# Tuning an antibody Fv against muconolactone delta-isomerase

An aspartate on a helix of muconolactone delta-isomerase, ringed by antibody arginines, marked the site occupied by the starting Fv. Nothing was tested at the bench: all structures and effects on binding were computed.

Target sequence: MEFLVRVDGADVYDLPDDEATALIEKERERGRELMEDGIIQDFWRIPGKPVNIGIWSASDVDALEEALTSLPVWSYADIDVTPLASHPMTE

Starting Fv: VH: EVQLQQSGAELVRPGASVKLSCTASGFTITDYRMHWVKQRPEQGLEWIGRISLKRGSIRYAPKFQDKATITADTSSNTAYLQLSSLTSEDTAVYYCTRSDEESPFYLDYWGQGTTLTVSS VL: DIQMTQTTSSLSASLGDRVTISCRASQDIEEELNWYQQKPDGTVKLLIYYTDILQSGVPSRFSGSGSGTDYSLTISNLEQEDIATYFCQQHYDLHFTFGGGTKLEIK

Structure prediction before any mutation:
């Protein structure tokens, strides 16, 4: 299954320096792992904003939830998920 | 019309403190992040730090952590930069500038600059 | 801190020329780079954010490009009003840093 995921991490940037720096570094590392594992299929930044938009692949909503909660920024980020279905014009 | 009006040039003695001001018109400083940037002659720009009144956060570059204090007053729509224990290294032009709270990573409007001279 | 380097501190060009100003980061900054113009009178304006997006009101003769550690600002069809010093700035780190500036003169 594929999902449109919007991650707004603005609150992370207002944490104390050491905490914010450590969290952002861990988030970058976890994001790379999710891309390597094929969970994050496509990934874009909204220019000038602390917001990423991606296409995530998971077997079901429980698997997606497990992947999302593995993000270091989970407790701070505002995350929106839109499930996607195949469009008739593409198959 | 957006304006950032900075206070006039300052001549101060070493060891003193100074407080520079930046008054905004055409926007409310609570909707923006207010930043300060230092420029010494023949040198690049140095980011000092910023304040977000909306989020209640202040950040300084490490170099300025013990030198600078950034404050703001919403009733006068004014941001301030206080510099302490002044030395000749603090002689510079100081700019105030802003970034949008929703697009915080670029500095879209700049004040005219305030010249600070520290001399004995 | 991420060091931003503009190795060319001063550059001369003729009216109508195409000019390219370089900026290099000490590490990959993932296109999180802005360009600013400082006029001789000290006036500073944002030109480009996120590597290649023009700020509103900036003439289309300005463009940006780059990736990884290497970035550039290009001015096509150089005009008299483009006499200025140009600074790059990264926002990949929590602490913004600027390049040393490139002073552009027309001759």
């Amino acid at each position: 299954m594929e999902f449109l995921v919007r991650v707004d991490g603005a609150d992370v940037y207002d944490l104390p320096d050491d905490e914010a720096t450590a969290l952002i570094e861990k988030e970058r590392e976890r994001g790379r792992e999710l891309m390597e594992d094929g969970i994050i299929q496509d990934f874009w930044r909204i220019p000038g904003k602390p917001v990423n938009i991606g296409i995530w692949s998971a077997s079901d909503v429980d698997a997606l939830e497990e992947a999302l909660t593995s993000l270091p920024v989970w407790s701070y980020a505002d995350i929106d998920v839109t499930p996607l279905a195949s469009h008739p014009m593409t198959e | 019309e957006v304006q950032l009006q900075q206070s006039g040039a300052e001549l101060v003695r070493p060891g003193a403190s100074v407080k520079l001001s930046c008054t905004a018109s055409g926007f409310t400083i609570t909707d923006y992040r207010m930043h300060w940037v230092k420029q010494r002659p023949e040198q690049g720009l140095e980011w000092i730090g910023r304040i977000s009144l909306k989020r209640g956060s202040i950040r300084y570059a490490p170099k300025f952590q013990d030198k600078a204090t950034i404050t703001a007053d919403t009733s006068s729509n004014t941001a301030y930069l206080q510099l302490s224990s002044l030395t000749s290294e603090d002689t510079a032009v100081y700019y105030c500038t802003r970034s949008d709270e929703e697009s915080p990573f670029y500095l879209d409007y700049w004040g005219q600059g305030t010249t600070l001279t520290v001399s004995s | 801190d991420i060091q931003m380097t503009q190795t060319t501190s001063s550059l001369s060009a003729s009216l109508g020329d195409r000019v390219t100003i370089s900026c290099r980061a000490s590490q990959d900054i993932e296109e999180e780079l802005n360009w600013y113009q400082q006029k001789p009178d000290g006036t500073v304006k944002l030109l480009i954010y996120y590597t290649d997006i023009l700020q509103s009101g900036v003439p289309s003769r300005f463009s940006g490009s780059g990736s990884g550690t290497d970035y550039s600002l290009t001015i096509s069809n150089l005009e008299q009003e483009d006499i200025a010093t140009y600074f790059c700035q990264q926002h990949y780190d929590l602490h913004f840093t600027f390049g040393g500036g490139t002073k552009l003169e027309i001759k």

Numbering is sequential along each chain rather than by an antibody scheme. The aspartate, target D14, formed salt bridges with heavy-chain R33, R50 and R55. Nearby, CDR-H3 lay against target Y13 and the target's P47–P50 loop, while the light chain reached target D17, R28, R45 and P47. Each mutant was built on the running best and compared with it, and its mutations were carried forward only if it took over that role.

## Mutant 1

Heavy-chain S103P+F105M+Y106S was predicted to diminish binding greatly. Originally, S103 hydrogen-bonded to target K49, F105 packed between target Y13 and G48–P50, and Y106 rested on target G48. The mutant could not be placed reliably on the target, so its contacts were unknown.

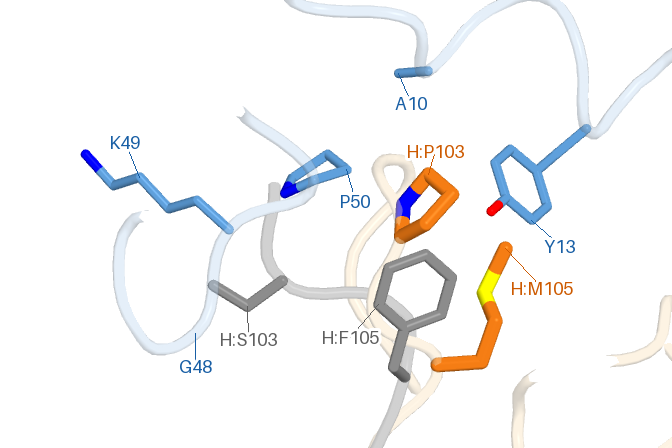
Heavy-chain F105M+S103P near target Y13 and G48–P50, with old side chains in gray, new ones in orange and target residues in blue. Each close-up shows one of several predicted models, with close polar atoms joined by dashes; the text goes by what most predictions agree on, which may be fewer bonds.

## Mutant 2

Heavy-chain R55K left predicted binding about level. In CDR-H2, lysine kept the salt bridge to target D11 and the packing against target D14, but no longer paired with the latter's charge. That bridge may have been dispensable because other arginines supplied it. The starting Fv remained the running best.

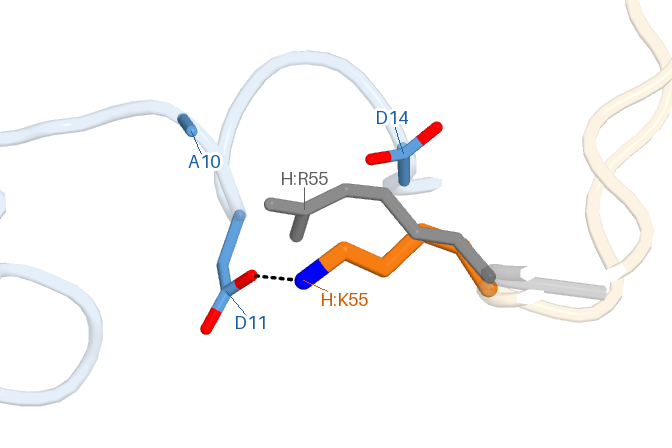
Heavy-chain R55K beside target A10, D11 and D14.

## Mutant 3

Light-chain H95Y gave a predicted gain and became the running best. In CDR-L3, tyrosine preserved the hydrogen bond to target D17 and also packed against it. The larger ring probably filled the space better while still offering the carboxylate a donor, although light-chain L94 lost its packing on target Y13.

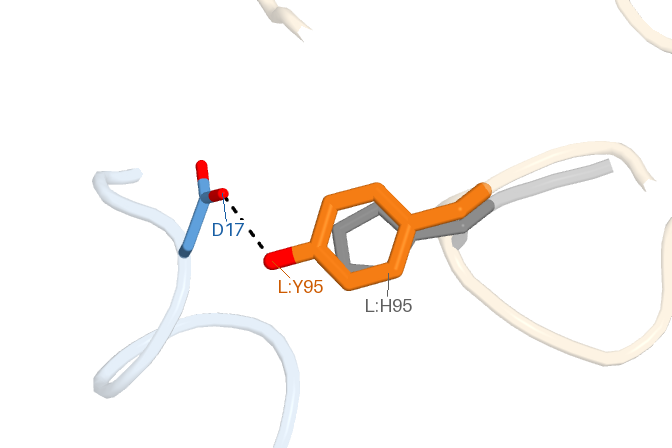
Light-chain H95Y beside target D17.

## Mutant 4

Heavy-chain F105L+Y106R brought a large predicted loss. Leucine gained a backbone hydrogen bond with target G48 but gave up target Y13 and P50, and arginine only grazed G48. Hydrogen bonds from heavy-chain E102 and S103 to target K49 also disappeared. Flat rings may have suited this glycine-containing loop better.

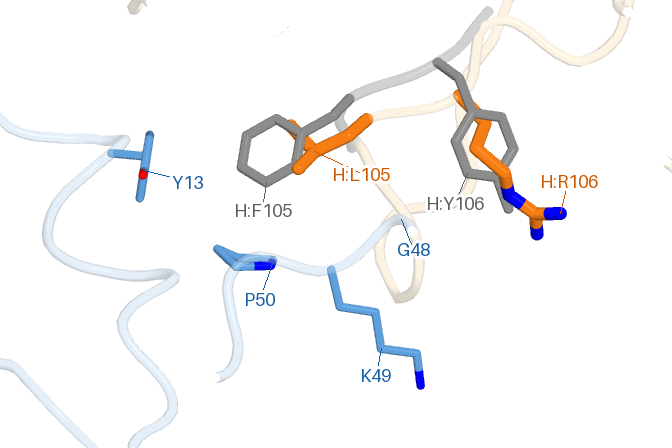
Heavy-chain F105L+Y106R against target Y13 and G48–P50.

## Mutant 5

Heavy-chain R33K+R59Y with light-chain Y95F was predicted to diminish binding. Lysine still paired with target D14, and Y59 kept its hydrogen bonds to the target backbone while packing more broadly. However, target D17 lost both its salt bridge and its bond to the light-chain hydroxyl, and heavy-chain R50 stopped pairing with target D14. Added packing apparently could not replace these polar partners.

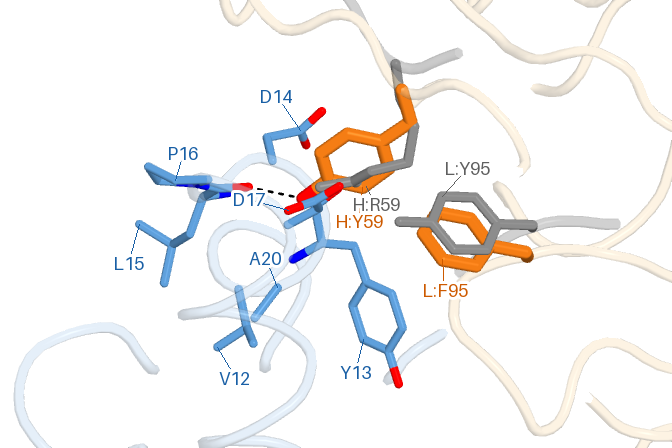
Heavy-chain R59Y and light-chain Y95F along target V12–D17 and A20.

## Mutant 6

Heavy-chain F105W with light-chain E30Y produced a steep predicted loss. Tryptophan retained the phenylalanine's contacts and reached target R45, but Y30 in CDR-L1 surrendered the glutamate's salt bridge and backbone hydrogen bond to that arginine. Heavy-chain hydrogen bonds from R50 to target Y13 and from E102 to target K49 also broke. The bulkier ring, the missing charge or both could have been responsible.

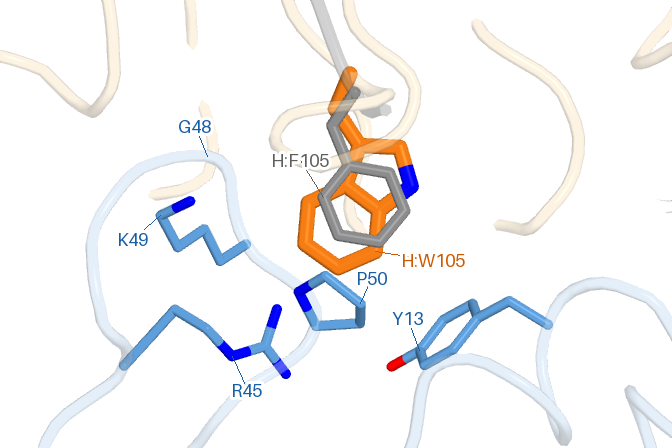
Heavy-chain F105W among target Y13, R45 and G48–P50.

## Mutant 7

Heavy-chain F105R was predicted to diminish binding sharply. Arginine packed only against target Y13, abandoning target G48–P50, and heavy-chain R50 and S103 lost hydrogen bonds. This lone mutation suggested that the phenyl ring tied the target's helix and loop together, a job ill suited to a flexible cation beside target K49.

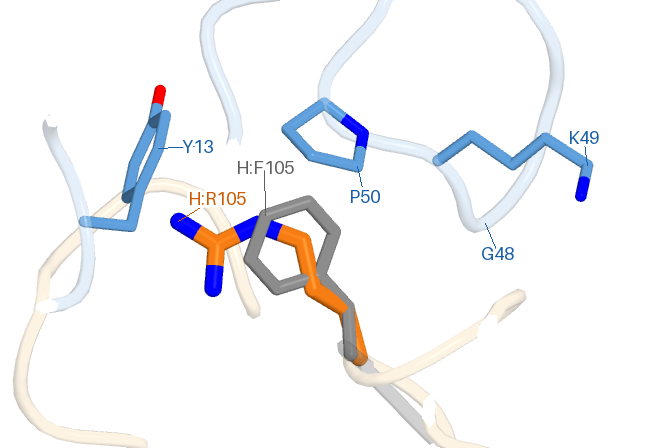
Heavy-chain F105R near target Y13 and G48–P50.

## Mutant 8

For heavy-chain E102W+F105I, the predicted loss was large. E102 had sat near the like charge of target D8 while its backbone bonded to target K49, and F105 had spanned helix and loop. No dependable model of the complex emerged, leaving no new contacts to explain the result.

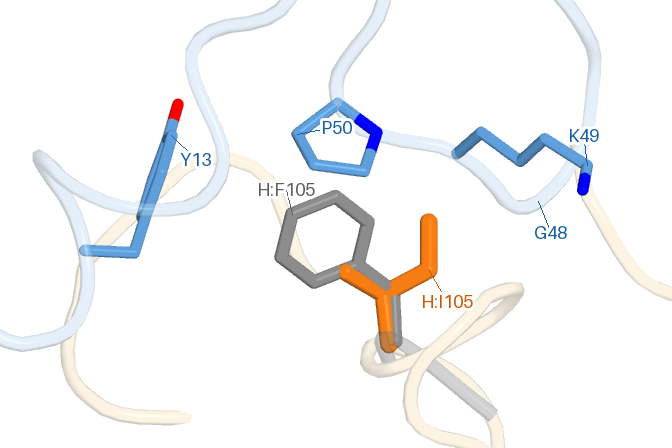
Heavy-chain F105I with target Y13 and G48–P50.

## Mutant 9

Heavy-chain S57N+S103D with light-chain I53F gave a predicted loss. Aspartate turned a hydrogen bond with target K49 into a salt bridge, and F53 stayed on target P47. N57, though, kept its hydrogen bond to target D14 without the packing, and heavy-chain R33 and R50 lost their bridges there. Disruption around that aspartate probably outweighed the new charge pair.

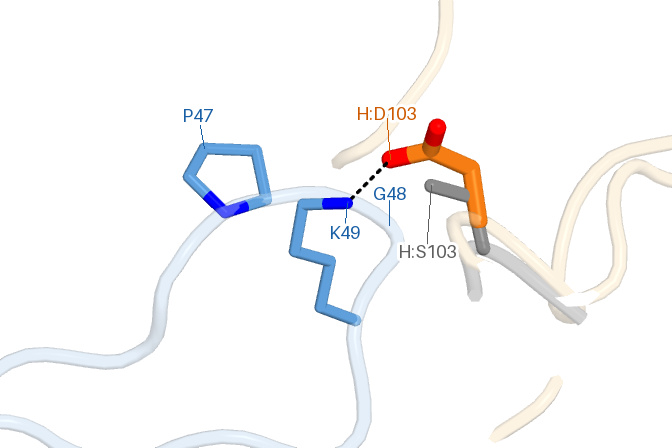
Heavy-chain S103D beside target P47, G48 and K49.

## Mutant 10

Heavy-chain S103A+P104M was predicted to boost binding, and both mutations joined the running best. Alanine packed against target K49 instead of hydrogen-bonding to it, and heavy-chain E102 swapped its backbone bond to that lysine for a salt bridge. Where proline had touched only target P50, methionine also reached target A10 and Y13.

The backbones of heavy-chain M104 and F105 now hydrogen-bonded with target G48. Proline restricts the backbone and lacks an amide hydrogen, so replacing it plausibly let the loops pair, although neither mutation was tried alone.

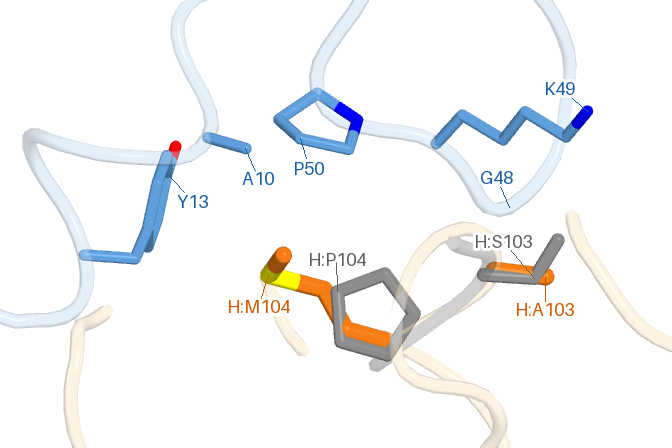
Heavy-chain S103A+P104M against target A10, Y13 and G48–P50.

## Mutant 11

Heavy-chain S52G+Y106H led to a predicted loss. Glycine removed a glancing contact with target D14. Histidine still lay on target G48, but the backbone bond from heavy-chain F105 to that residue vanished. A smaller ring or a more flexible CDR-H2 may have loosened the fit.

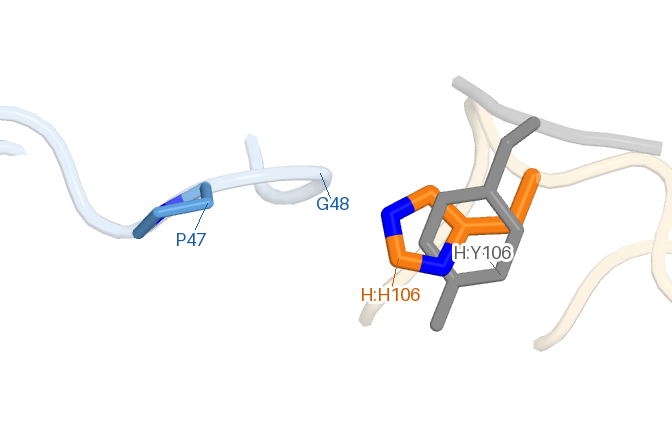
Heavy-chain Y106H beside target P47 and G48.

## Mutant 12

Heavy-chain R33Q+R59H with light-chain Y50H was predicted to diminish binding severely. Glutamine let go of target D14, and heavy-chain R50 lost its bridge there too. H59 offered target D17 a hydrogen bond in place of a salt bridge and no longer reached the backbone of target L15. Light-chain H50 kept the packing on target R45 and P47, so lost positive charge seemed the likelier cause.

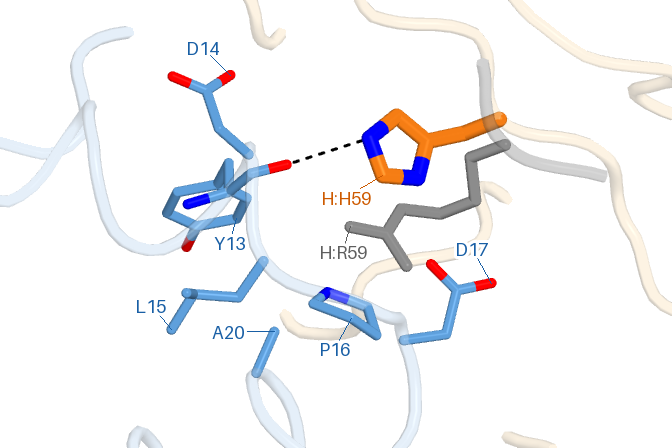
Heavy-chain R59H along target Y13–D17 and A20.

## Mutant 13

Heavy-chain A103G with light-chain Y50L+Y92V incurred a large predicted loss. A103 had packed against target K49, Y50 against target R45 and P47, and Y92 against target R28, to which it also hydrogen-bonded. Shrinking them all may have removed too much surface, but the mutant's placement was too uncertain to tell.

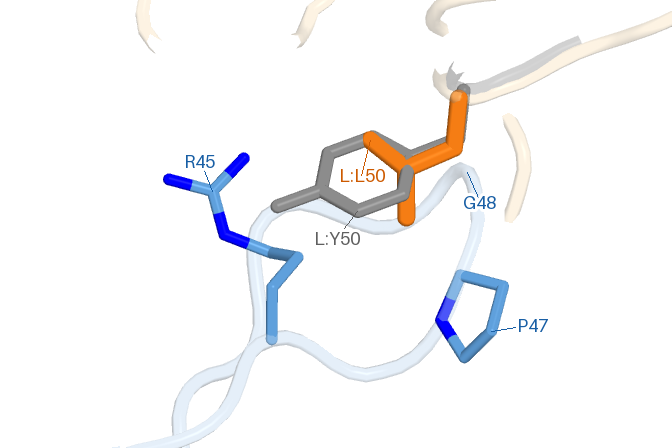
Light-chain Y50L near target R45, P47 and G48.

## Mutant 14

Heavy-chain F105I with light-chain I53P was predicted to diminish binding greatly. Proline preserved the CDR-L2 contact with target P47. Isoleucine lost target Y13, K49 and P50, and neither heavy-chain 104 nor 105 kept its backbone bond to target G48. A short, branched side chain seemed unable to cover the ring's span.

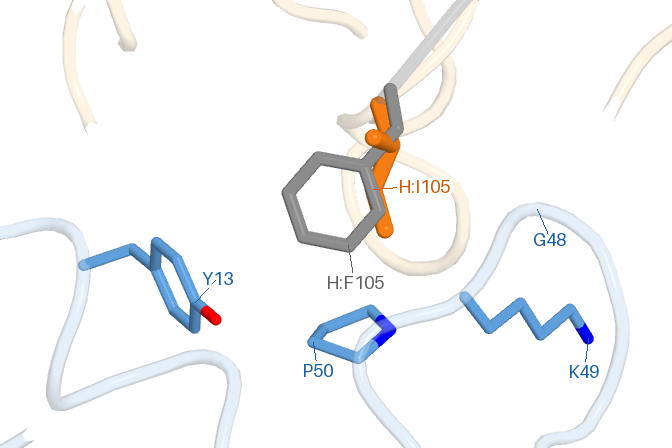
Heavy-chain F105I beside target Y13 and G48–P50.

## Mutant 15

Heavy-chain R55K with light-chain I53V+F96W yielded a predicted gain, making it the running best. The contacts did not explain why. Lysine kept the bridge to target D11 but not to D14, valine stayed on target P47, and neither ring at light-chain 96 held a lasting target contact. Heavy-chain E102 even lost its bridge to target K49. Since R55K alone had been neutral earlier, the light-chain mutations may have helped indirectly.

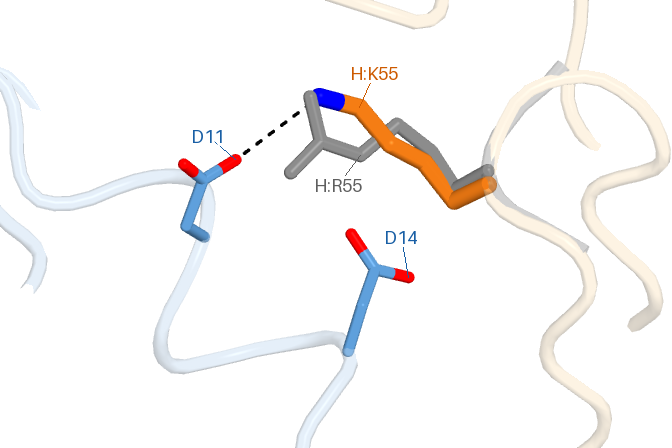
Heavy-chain R55K beside target D11 and D14.

## Mutant 16

Heavy-chain K55R+M104Y with light-chain Y92D resulted in a large predicted loss. Arginine matched the lysine's contacts, and Y104 matched the methionine's while adding a hydrogen bond to the backbone of target A10. D92 traded packing and a backbone bond with target R28 for a salt bridge. Light-chain E30 and L94 also parted from target R32 and Y13, respectively. Losing the ring at light-chain 92 may have been costly, though crowding at heavy-chain 104 could not be excluded.

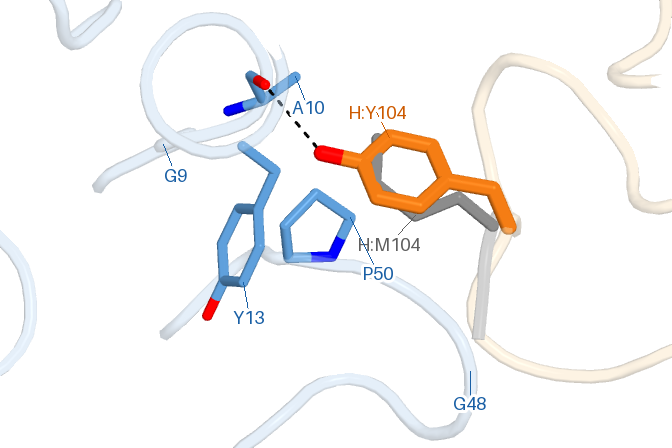
Heavy-chain M104Y among target G9, A10, Y13, G48 and P50.

## Mutant 17

Light-chain Y92F made little difference to predicted binding and was not kept. Phenylalanine preserved both the packing and the backbone hydrogen bond with target R28, while light-chain E30 lost its bridge to target R32. The hydroxyl appeared dispensable.

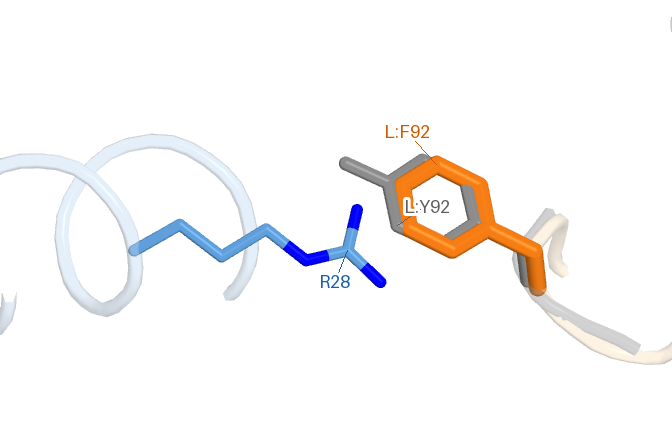
Light-chain Y92F beside target R28.

## Mutant 18

Heavy-chain F105P was predicted to diminish binding sharply. Proline touched only target G48 and lost the backbone bond to it, while heavy-chain M104 exchanged its contact with target A10 for one with K49. Removing both the aromatic ring and the amide hydrogen probably unsettled CDR-H3.

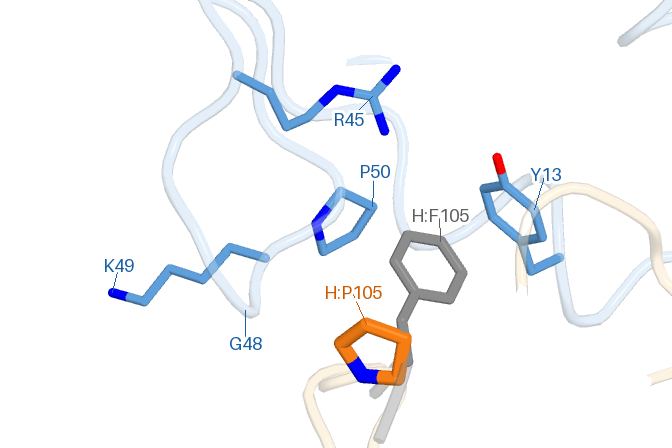
Heavy-chain F105P near target Y13, R45 and G48–P50.

## What the target wants from a binder

The overall best was mutant 15, a large predicted gain over the start. It carried heavy-chain R55K+S103A+P104M and light-chain I53V+H95Y+F96W.

Final Fv: VH: EVQLQQSGAELVRPGASVKLSCTASGFTITDYRMHWVKQRPEQGLEWIGRISLKKGSIRYAPKFQDKATITADTSSNTAYLQLSSLTSEDTAVYYCTRSDEEAMFYLDYWGQGTTLTVSS VL: DIQMTQTTSSLSASLGDRVTISCRASQDIEEELNWYQQKPDGTVKLLIYYTDVLQSGVPSRFSGSGSGTDYSLTISNLEQEDIATYFCQQHYDLYWTFGGGTKLEIK

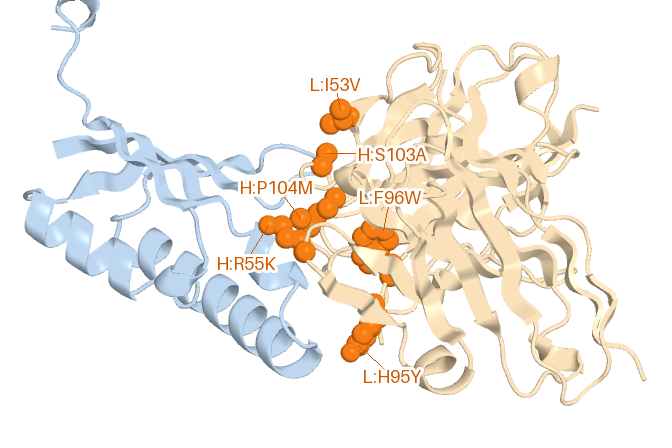
The final complex, with the target in pale blue, the Fv in pale orange and side chains that differ from the start as orange spheres.

Opposite the target's acidic D11, D14 and D17, the predictions favored cations and hydrogen-bond donors: arginine at heavy-chain 33, 50 and 59, lysine or arginine at 55, serine at 57, and tyrosine at light-chain 95.

Between target Y13 and the target's P47–P50 loop, they favored nonpolar packing with backbone pairing. Heavy-chain F105 was central, flanked by A103, M104 and Y106. Every mutant that replaced it suffered a large predicted loss, although only arginine and proline were tried alone. Toward the target's basic R28, R32 and R45, the favored light chain presented glutamates at 30 and 32, tyrosine at 50, and tyrosine or phenylalanine at 92.

The predictions, often from combined mutations, argued against replacing heavy-chain F105, removing positive charge near target D14 and D17, or giving up the aromatic rings that covered the target's loop and arginines. An added salt bridge was no assurance of a predicted gain when established contacts were lost along the way.